Researcher: What surface does the binder cover on this target, a thioredoxin family protein from Ureaplasma?

The target sequence is MLKMLSKEDNLDALLATSQEKPLLLVFSATWCPPCRMLAKEIERLDDEMHGDEYNIVKVDVDQFNSLASQYGVSSIPSSFFIKNKEIVENKVGFMDINTLLVKLNKLK

The starting minibinder is SIEEAERLLREAFEAAKRLVLAGVSPRRVLELLLEAAEKIYDTLPSAEDRTRFFNLFMDLNAELKRFMAENPQ

A model of the two together, with the target as the first chain:
Amino acid sequence: MLKMLSKEDNLDALLATSQEKPLLLVFSATWCPPCRMLAKEIERLDDEMHGDEYNIVKVDVDQFNSLASQYGVSSIPSSFFIKNKEIVENKVGFMDINTLLVKLNKLK
Amino acid sequence: SIEEAERLLREAFEAAKRLVLAGVSPRRVLELLLEAAEKIYDTLPSAEDRTRFFNLFMDLNAELKRFMAENPQ
């Protein structure tokens, strides 16, 4: 599943899905060039998934600034690799699809 | 090819510099540049080539930001 976080979403429920399969949480903005290209790599990843291997939630920092602060996000894009509700790794900056897959597959 | 994509990207950044000198706002220049760069990026089938393209983009973008600082409008 790939989605943008909305105000109607329950973040705790989304984090809980990381008990069954890896969760990637990405803080980004539409004006951010490396964010735009990372988003394209994430779309390629989603196209290669059969829809159920990973959950990916994108967070627009302009809409969710307090959540970005809570996660200690000072630079974007910032990606959090989550399993069992725990942040296993945080990566700042661009990643290609192969890097994304390697990191997500480690959490299976 | 990645070599052709890099050549096109360099050309797009040179065009962006001309827009800066013509008084186009930095925000508008960046929007146009991103639109062009993304179209080229989408043609690259290899993740390695896309990463190489991205790295060139970031280098040229840093150069453009310096150019904008030297040519304010």
């Amino acid at each position: 599943m790939l989605k943008m976080l909305s105000k109607e979403d329950n973040l705790d429920a989304l984090l809980a899905t990381s008990q069954e399969k890896p969760l990637l949480l990405v803080f980004s903005a539409t004006w951010c060039p490396p964010c735009r290209m990372l988003a394209k790599e994430i779309e390629r990843l989603d196209d290669e998934m059969h829809g159920d291997e990973y959950n990916i939630v994108k967070v627009d920092v302009d809409q969710f600034n307090s959540l970005a602060s809570q996660y200690g996000v000072s630079s974007i894009p910032s990606s959090f690799f989550i399993k069992n509700k725990e942040i296993v790794e945080n990566k700042v900056g661009f990643m290609d699809i192969n890097t994304l897959l390697v990191k997500l597959n480690k959490l299976k | 090819s990645i070599e052709e994509a890099e050549r096109l990207l360099r050309e797009a950044f040179e065009a962006a510099k001309r827009l800066v000198l013509a008084g186009v706002s930095p925000r508008r220049v960046l929007e146009l540049l991103l639109e062009a760069a993304e179209k080229i990026y989408d043609t690259l089938p290899s993740a390695e080539d896309r990463t190489r393209f991205f790295n060139l983009f970031m280098d040229l973008n840093a150069e453009l930001k310096r150019f904008m600082a030297e040519n304010p409008q």

Modeller: Its second and third helices cover a hydrophobic patch formed by the target's Pro33, Pro34, Met37 and Phe94. The target's charged Arg36, Lys40, Glu41, Arg44 and Asp96 lie around it. All structures and outcomes here are computed, not measured.

Researcher: The first round changes the binder's Leu44 to Phe, Arg50 to Asn and Phe54 to Ile. What happens?

Modeller: Predicted affinity falls sharply, and no reliable pose emerges. Leu44 only grazed the target, but Arg50 formed a salt bridge with target Glu41, and Phe54 lay against target Pro34, Met37 and Phe94. Shortening either could matter, though their effects cannot be separated here.

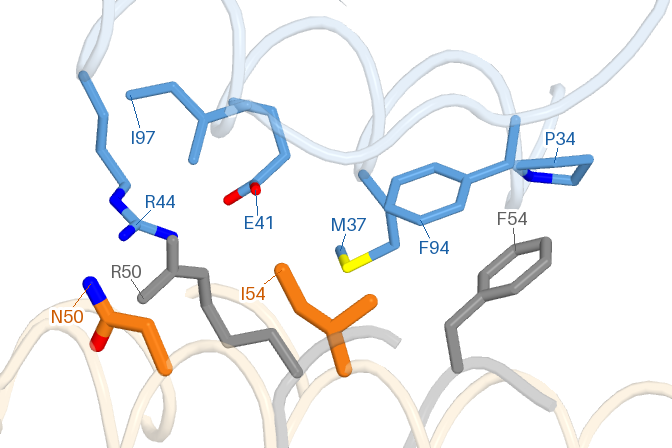
Phe54 to Ile and Arg50 to Asn near target Pro34, Met37, Glu41, Arg44 and Phe94, with old side chains gray, new ones orange and target residues blue. These views use one predicted model apiece and draw its polar contacts as dashes; some don't hold up in repeat predictions, and the text doesn't count them.

Researcher: What about Glu38 to Asp with Phe54 to Ala?

Modeller: The pair scores below the parent sequence, the best design so far. Asp38 keeps the salt bridge to target Arg36, whereas Ala54 retains target Phe94 but no longer reaches Pro34 or Met37. That lost hydrophobic cover is a plausible cause.

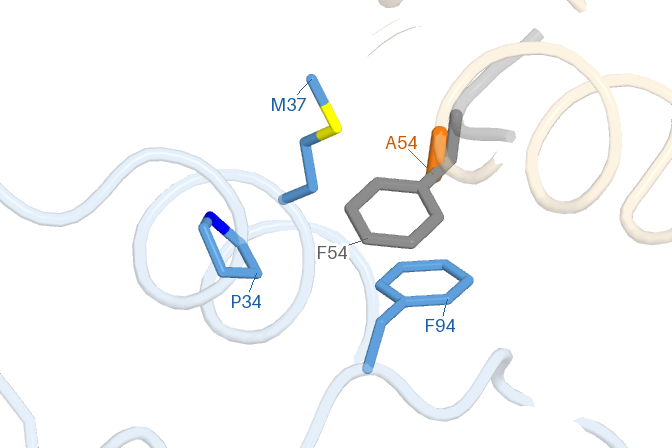
Phe54 to Ala beside target Pro34, Met37 and Phe94.

Researcher: And Thr51 to Leu with Met58 to Lys?

Modeller: They are predicted to destabilize the complex greatly. Leu51 still touches target Phe94 but has no hydroxyl to continue threonine's hydrogen bond with target Asp96. Lys58 also gives up methionine's contact with target Pro34.

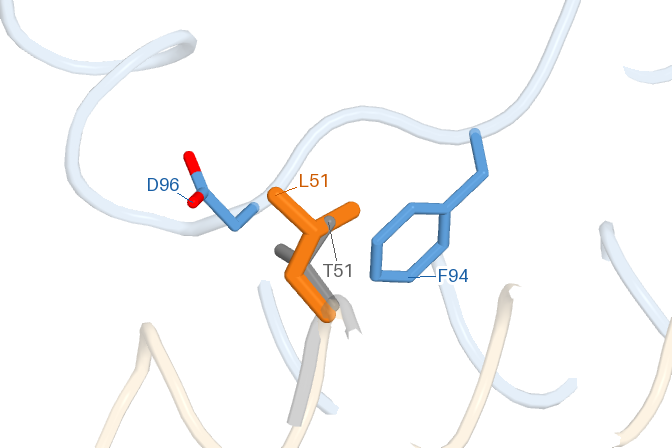
Thr51 to Leu beside target Phe94 and Asp96.

Researcher: How do Asp42 to Glu, Phe53 to Lys and Phe54 to Thr fare?

Modeller: The predicted effect is strongly negative, with no dependable binding arrangement. Asp42 paired with target Lys40, and Phe53 brushed target Met37. Replacing two aromatic rings with polar side chains probably suits the hydrophobic patch poorly.

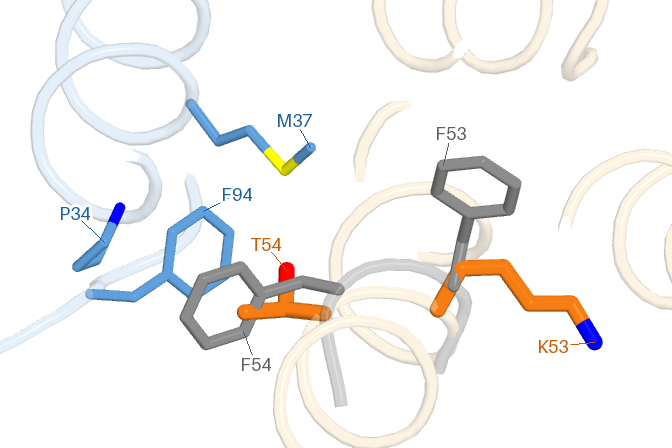
Phe54 to Thr and Phe53 to Lys, overlaid on the parent pose, near target Pro34, Met37 and Phe94.

Researcher: Suppose Arg50 to Asn comes with Phe57 to Leu.

Modeller: That is expected to reduce affinity severely, and the binder's placement becomes uncertain. Asparagine lacks the charge to pair with target Glu41, and leucine removes a ring that rested on target Pro33 and Met37. Either could contribute.

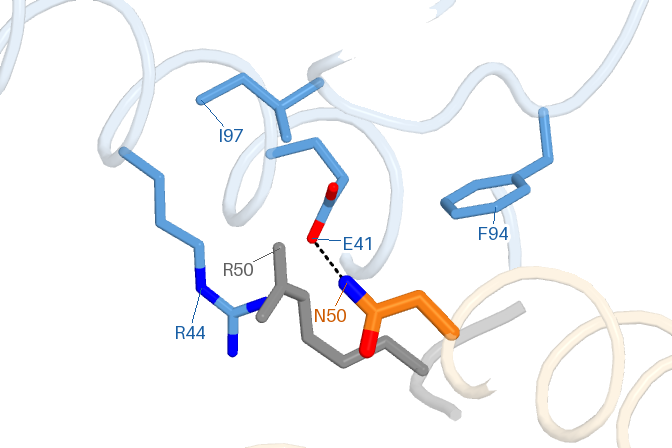
Arg50 to Asn near target Glu41, Arg44, Phe94 and Ile97.

Researcher: In the binder's first helix, what do Leu21 to Lys and Ala22 to Glu do?

Modeller: Predicted affinity is essentially unchanged. Neither position holds a contact with the target before or after, so the parent sequence stays.

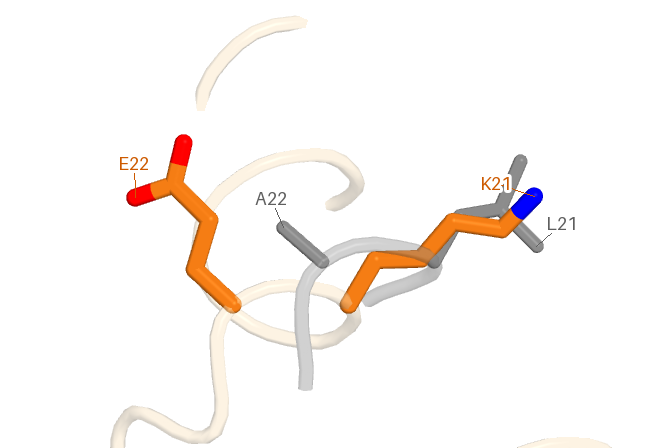
Leu21 to Lys and Ala22 to Glu, with no target residue close enough to draw.

Researcher: What does Asn61 to Tyr do in the third helix?

Modeller: It is expected to enhance affinity, and it enters the parent sequence. Asparagine made no lasting contact, while tyrosine reaches target Pro33. Aromatic rings stack well against proline, which likely explains the gain. Binder Leu34 also picks up target Arg36.

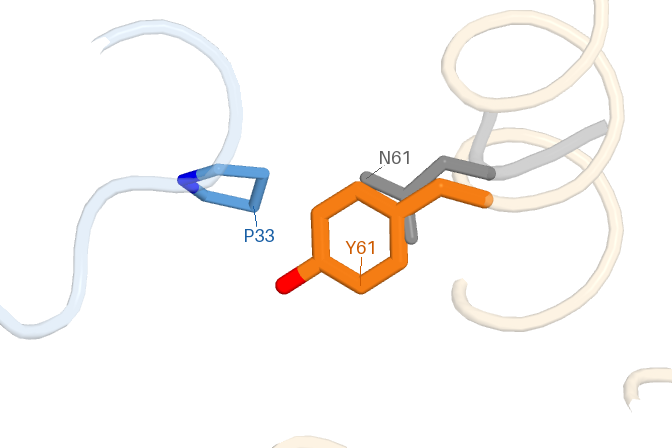
Asn61 to Tyr beside target Pro33.

Researcher: Next are the binder's Leu34 to Ile, Glu48 to Ser and Phe57 to Tyr.

Modeller: Together they score above the parent sequence, and all are carried forward. Ile34 touches target Pro33 and Arg36 more lightly than leucine did, position 48 stays out of contact, and Tyr57 keeps target Pro33 and Met37. Binder Glu38 gains target Met37 and binder Tyr41 gains target Phe94, although binder Asp42 loses packing against Lys40. The helices may sit better, but no single mutation can take the credit.

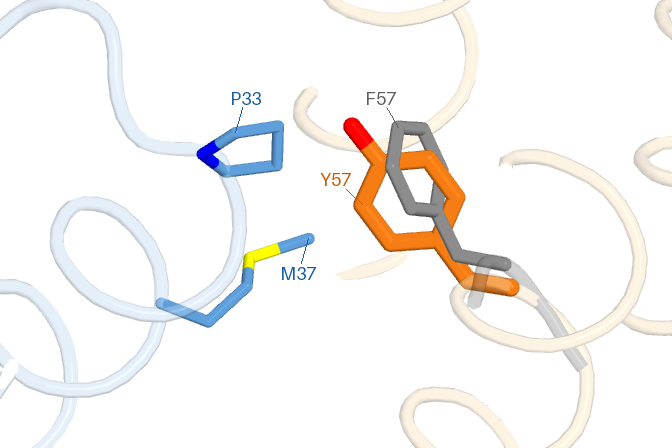
Phe57 to Tyr beside target Pro33 and Met37.

Researcher: What follows from Glu38 to Lys alone?

Modeller: Predicted affinity drops steeply, leaving no trustworthy pose. Glutamate bridged to target Arg36 and lay against Met37 and Lys40. Lysine presumably turns that attraction into repulsion.

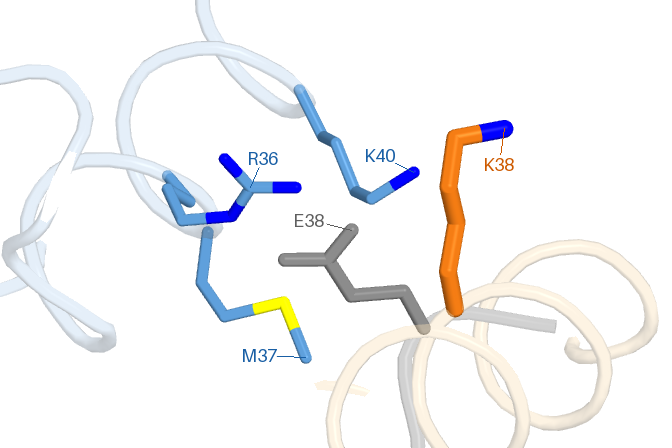
Glu38 to Lys, overlaid on the parent pose, near target Arg36, Met37 and Lys40.

Researcher: And Thr51 to Leu by itself?

Modeller: It scores far below the parent sequence. Leucine again keeps target Phe94 and loses the hydrogen bond to target Asp96, while binder Tyr41 slips off Phe94. This mutation is harmful in the prediction even without Lys58, suggesting that the spot needs a small hydrogen-bond donor more than hydrophobic bulk.

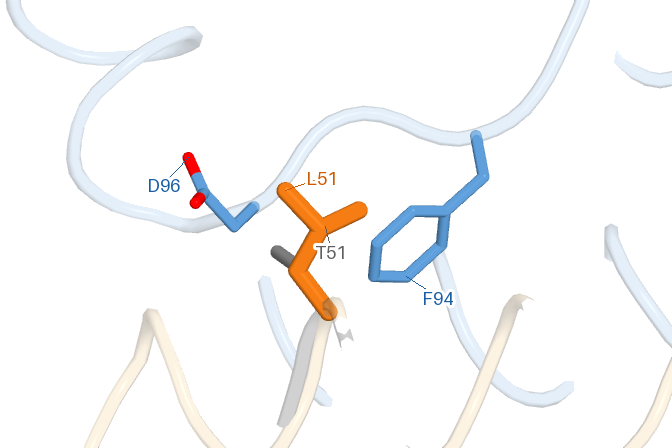
Thr51 to Leu beside target Phe94 and Asp96.

Researcher: Does the binder's Arg27 to Glu matter?

Modeller: The predicted effect is neutral, and it is not kept. Neither side chain engages the target, which probably explains why this charge reversal is tolerated.

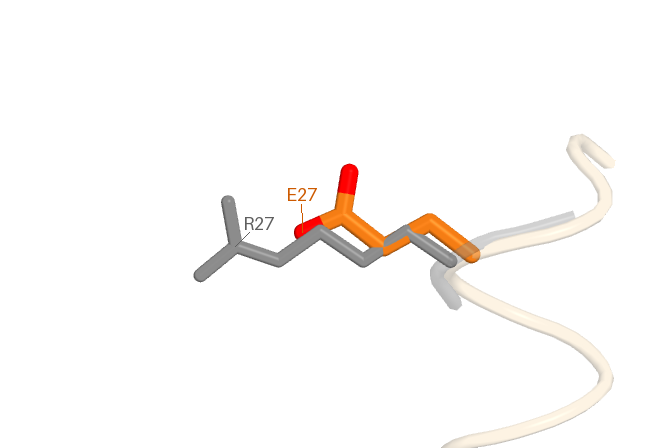
Arg27 to Glu, with no target residue close enough to draw.

Researcher: How about the binder's Leu33 to Phe with Met68 to Ala?

Modeller: The pair is predicted to stabilize the complex, and both mutations join the parent sequence. Neither position has a steady target contact before or after. Binder Arg50 gains packing against target Glu41, while Tyr57 loses target Pro33. These shifts do not clearly explain the improvement.

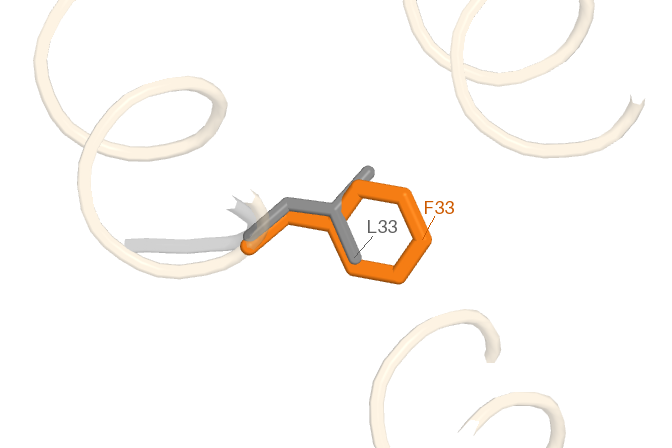
Leu33 to Phe, with no target residue close enough to draw.

Researcher: What is the result of Glu38 to Arg?

Modeller: It is expected to reduce affinity greatly, and the pose is again unresolved. As with lysine, a positive side chain replaces the partner of target Arg36, close to target Lys40. Repulsion fits both results.

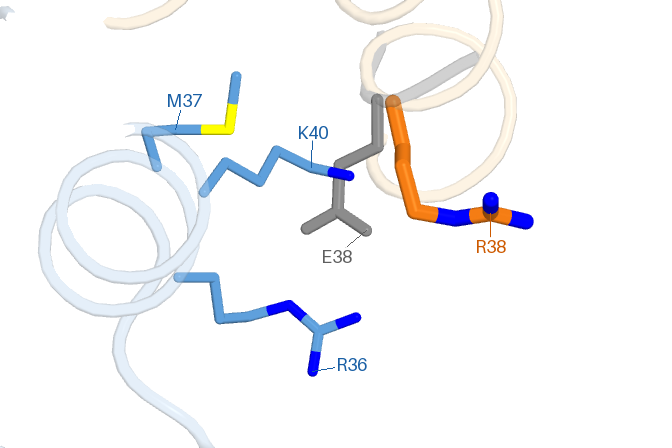
Glu38 to Arg, overlaid on the parent pose, near target Arg36, Met37 and Lys40.

Researcher: And Leu44 to Glu, in the binder's loop?

Modeller: It scores about level with the parent sequence and is left out. Both side chains merely skim target Arg44, and the added negative charge forms no salt bridge.

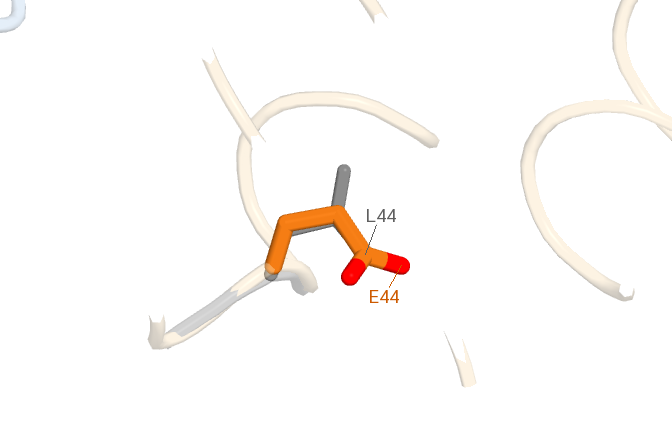
Leu44 to Glu, with no target residue close enough to draw.

Researcher: What about the binder's Asp49 to Ala?

Modeller: Predicted affinity holds steady, so Asp49 stays. Although it neighbours Arg50, this position makes no sustained target contact with either side chain.

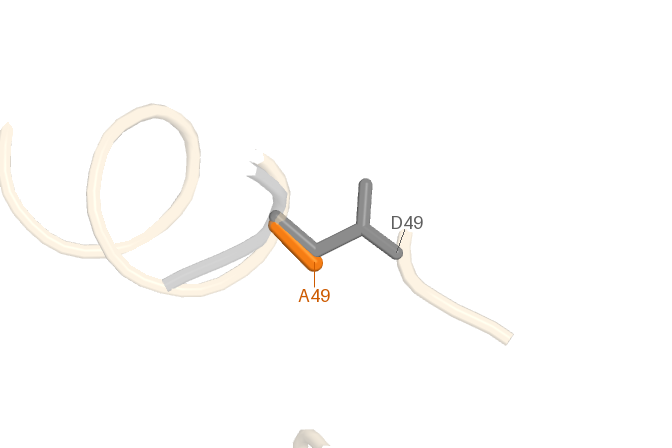
Asp49 to Ala, with no target residue close enough to draw.

Researcher: How does Arg50 to Leu compare?

Modeller: The predicted effect is negative and large. Arginine bridged to target Glu41 and lay against target Arg44 despite their like charges. Leucine loses both and touches target Asp96 instead. Binder Tyr41 also leaves target Phe94, and Ala47 leaves Asp96. A new backbone hydrogen bond from binder Leu44 to target Arg44 does not appear to compensate. Long reach and positive charge seem important, consistent with both Asn50 variants.

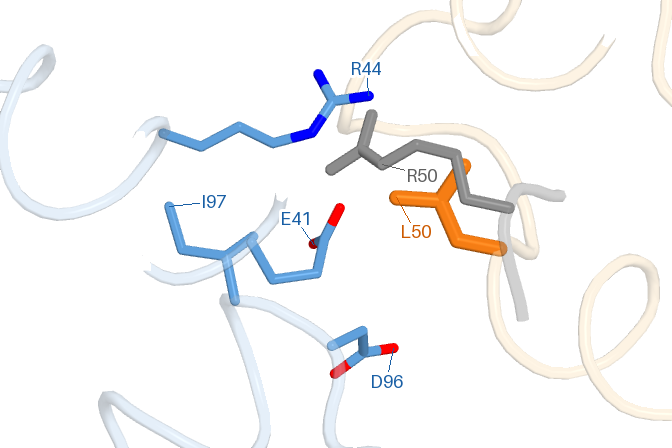
Arg50 to Leu near target Glu41, Arg44, Asp96 and Ile97.

Researcher: What comes of Glu38 to Pro with Phe54 to Tyr?

Modeller: Predicted affinity falls. Pro38 touches target Arg36 and Met37 but forms no salt bridge, although binder Glu35 now pairs with Arg36. Tyr54 keeps phenylalanine's partners, while binder Thr51 loses its hydrogen bond to target Asp96. That loss could contribute, as could proline's tendency to distort a helix.

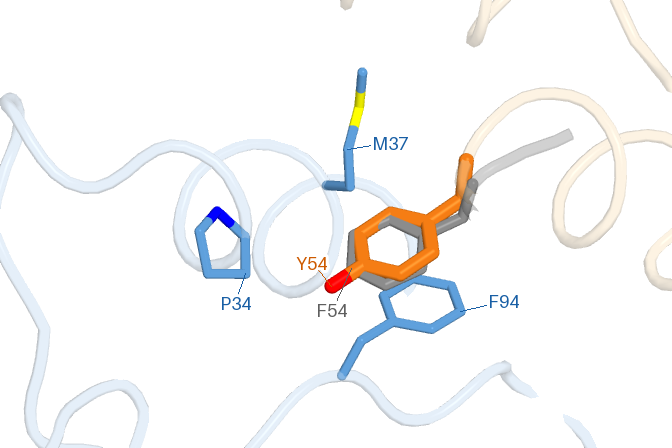
Phe54 to Tyr beside target Pro34, Met37 and Phe94.

Researcher: And Ala47 to Thr with Met58 to Ser?

Modeller: The combination scores below the parent sequence. Thr47 extends alanine's contact with target Asp96 to Ile97 and Asn98, but Ser58 no longer reaches target Pro34, and binder Arg50 loses packing against target Glu41. The added contacts may be worth less than those lost.

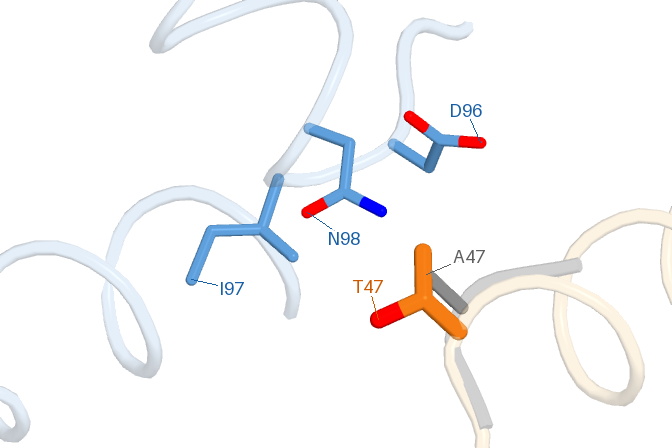
Ala47 to Thr near target Asp96, Ile97 and Asn98.

Researcher: What do Glu38 to Gln and Phe54 to Trp give?

Modeller: They are predicted to destabilize the complex heavily, and no convincing pose remains. Glutamine removes the charge that paired with target Arg36, and tryptophan may crowd the space phenylalanine filled among target Pro34, Met37 and Phe94. Their shares cannot be told apart.

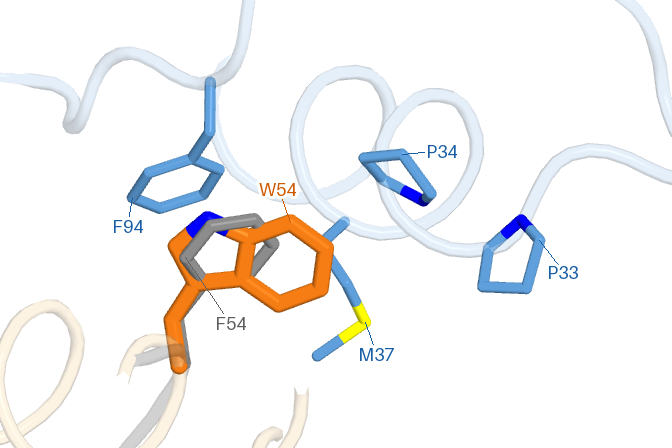
Phe54 to Trp, overlaid on the parent pose, near target Pro33, Pro34, Met37 and Phe94.

Researcher: Which design is best overall?

Modeller: The one carrying Leu33 to Phe, Leu34 to Ile, Glu48 to Ser, Phe57 to Tyr, Asn61 to Tyr and Met68 to Ala. It scores far above the starting design, with a confidently predicted interface.

Its sequence is SIEEAERLLREAFEAAKRLVLAGVSPRRVLELFIEAAEKIYDTLPSASDRTRFFNLYMDLYAELKRFAAENPQ

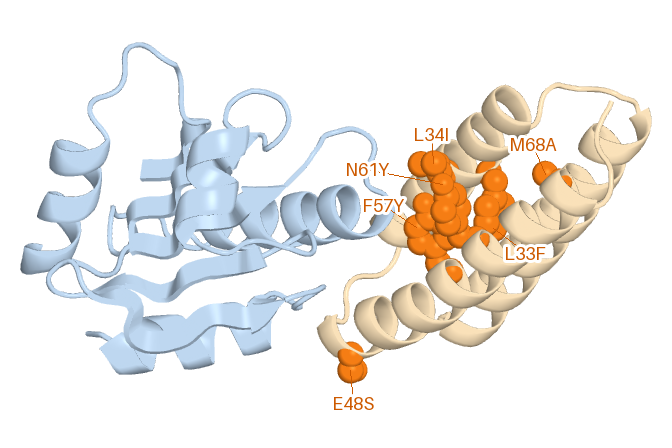
The whole final complex, with the target pale blue, the binder pale orange and side chains that differ from the start as orange spheres.

Researcher: So what does this target want from a binder?

Modeller: The predictions favor hydrophobic cover in the centre, with matched polar partners around it. Binder Phe54 spans target Pro34, Met37 and Phe94, supported by binder Tyr41, Tyr57 and Met58, while binder Ile34 and Tyr61 cover target Pro33. Every variant replacing Phe54 or Met58 scores lower, though each also carries other mutations.

Single mutations give the clearest guidance on the binder: an acid at 38 for target Arg36, a long positive side chain at 50 for target Glu41, a small hydrogen-bond donor at 51 for target Asp96, and an aromatic ring at 61 for target Pro33. The best design also retains Asp42 opposite target Lys40. The predictions argue against positive charge at 38 and leucine at 50 or 51 and, less directly, against changing the ring at 54 or removing the hydrophobic side chain at 58.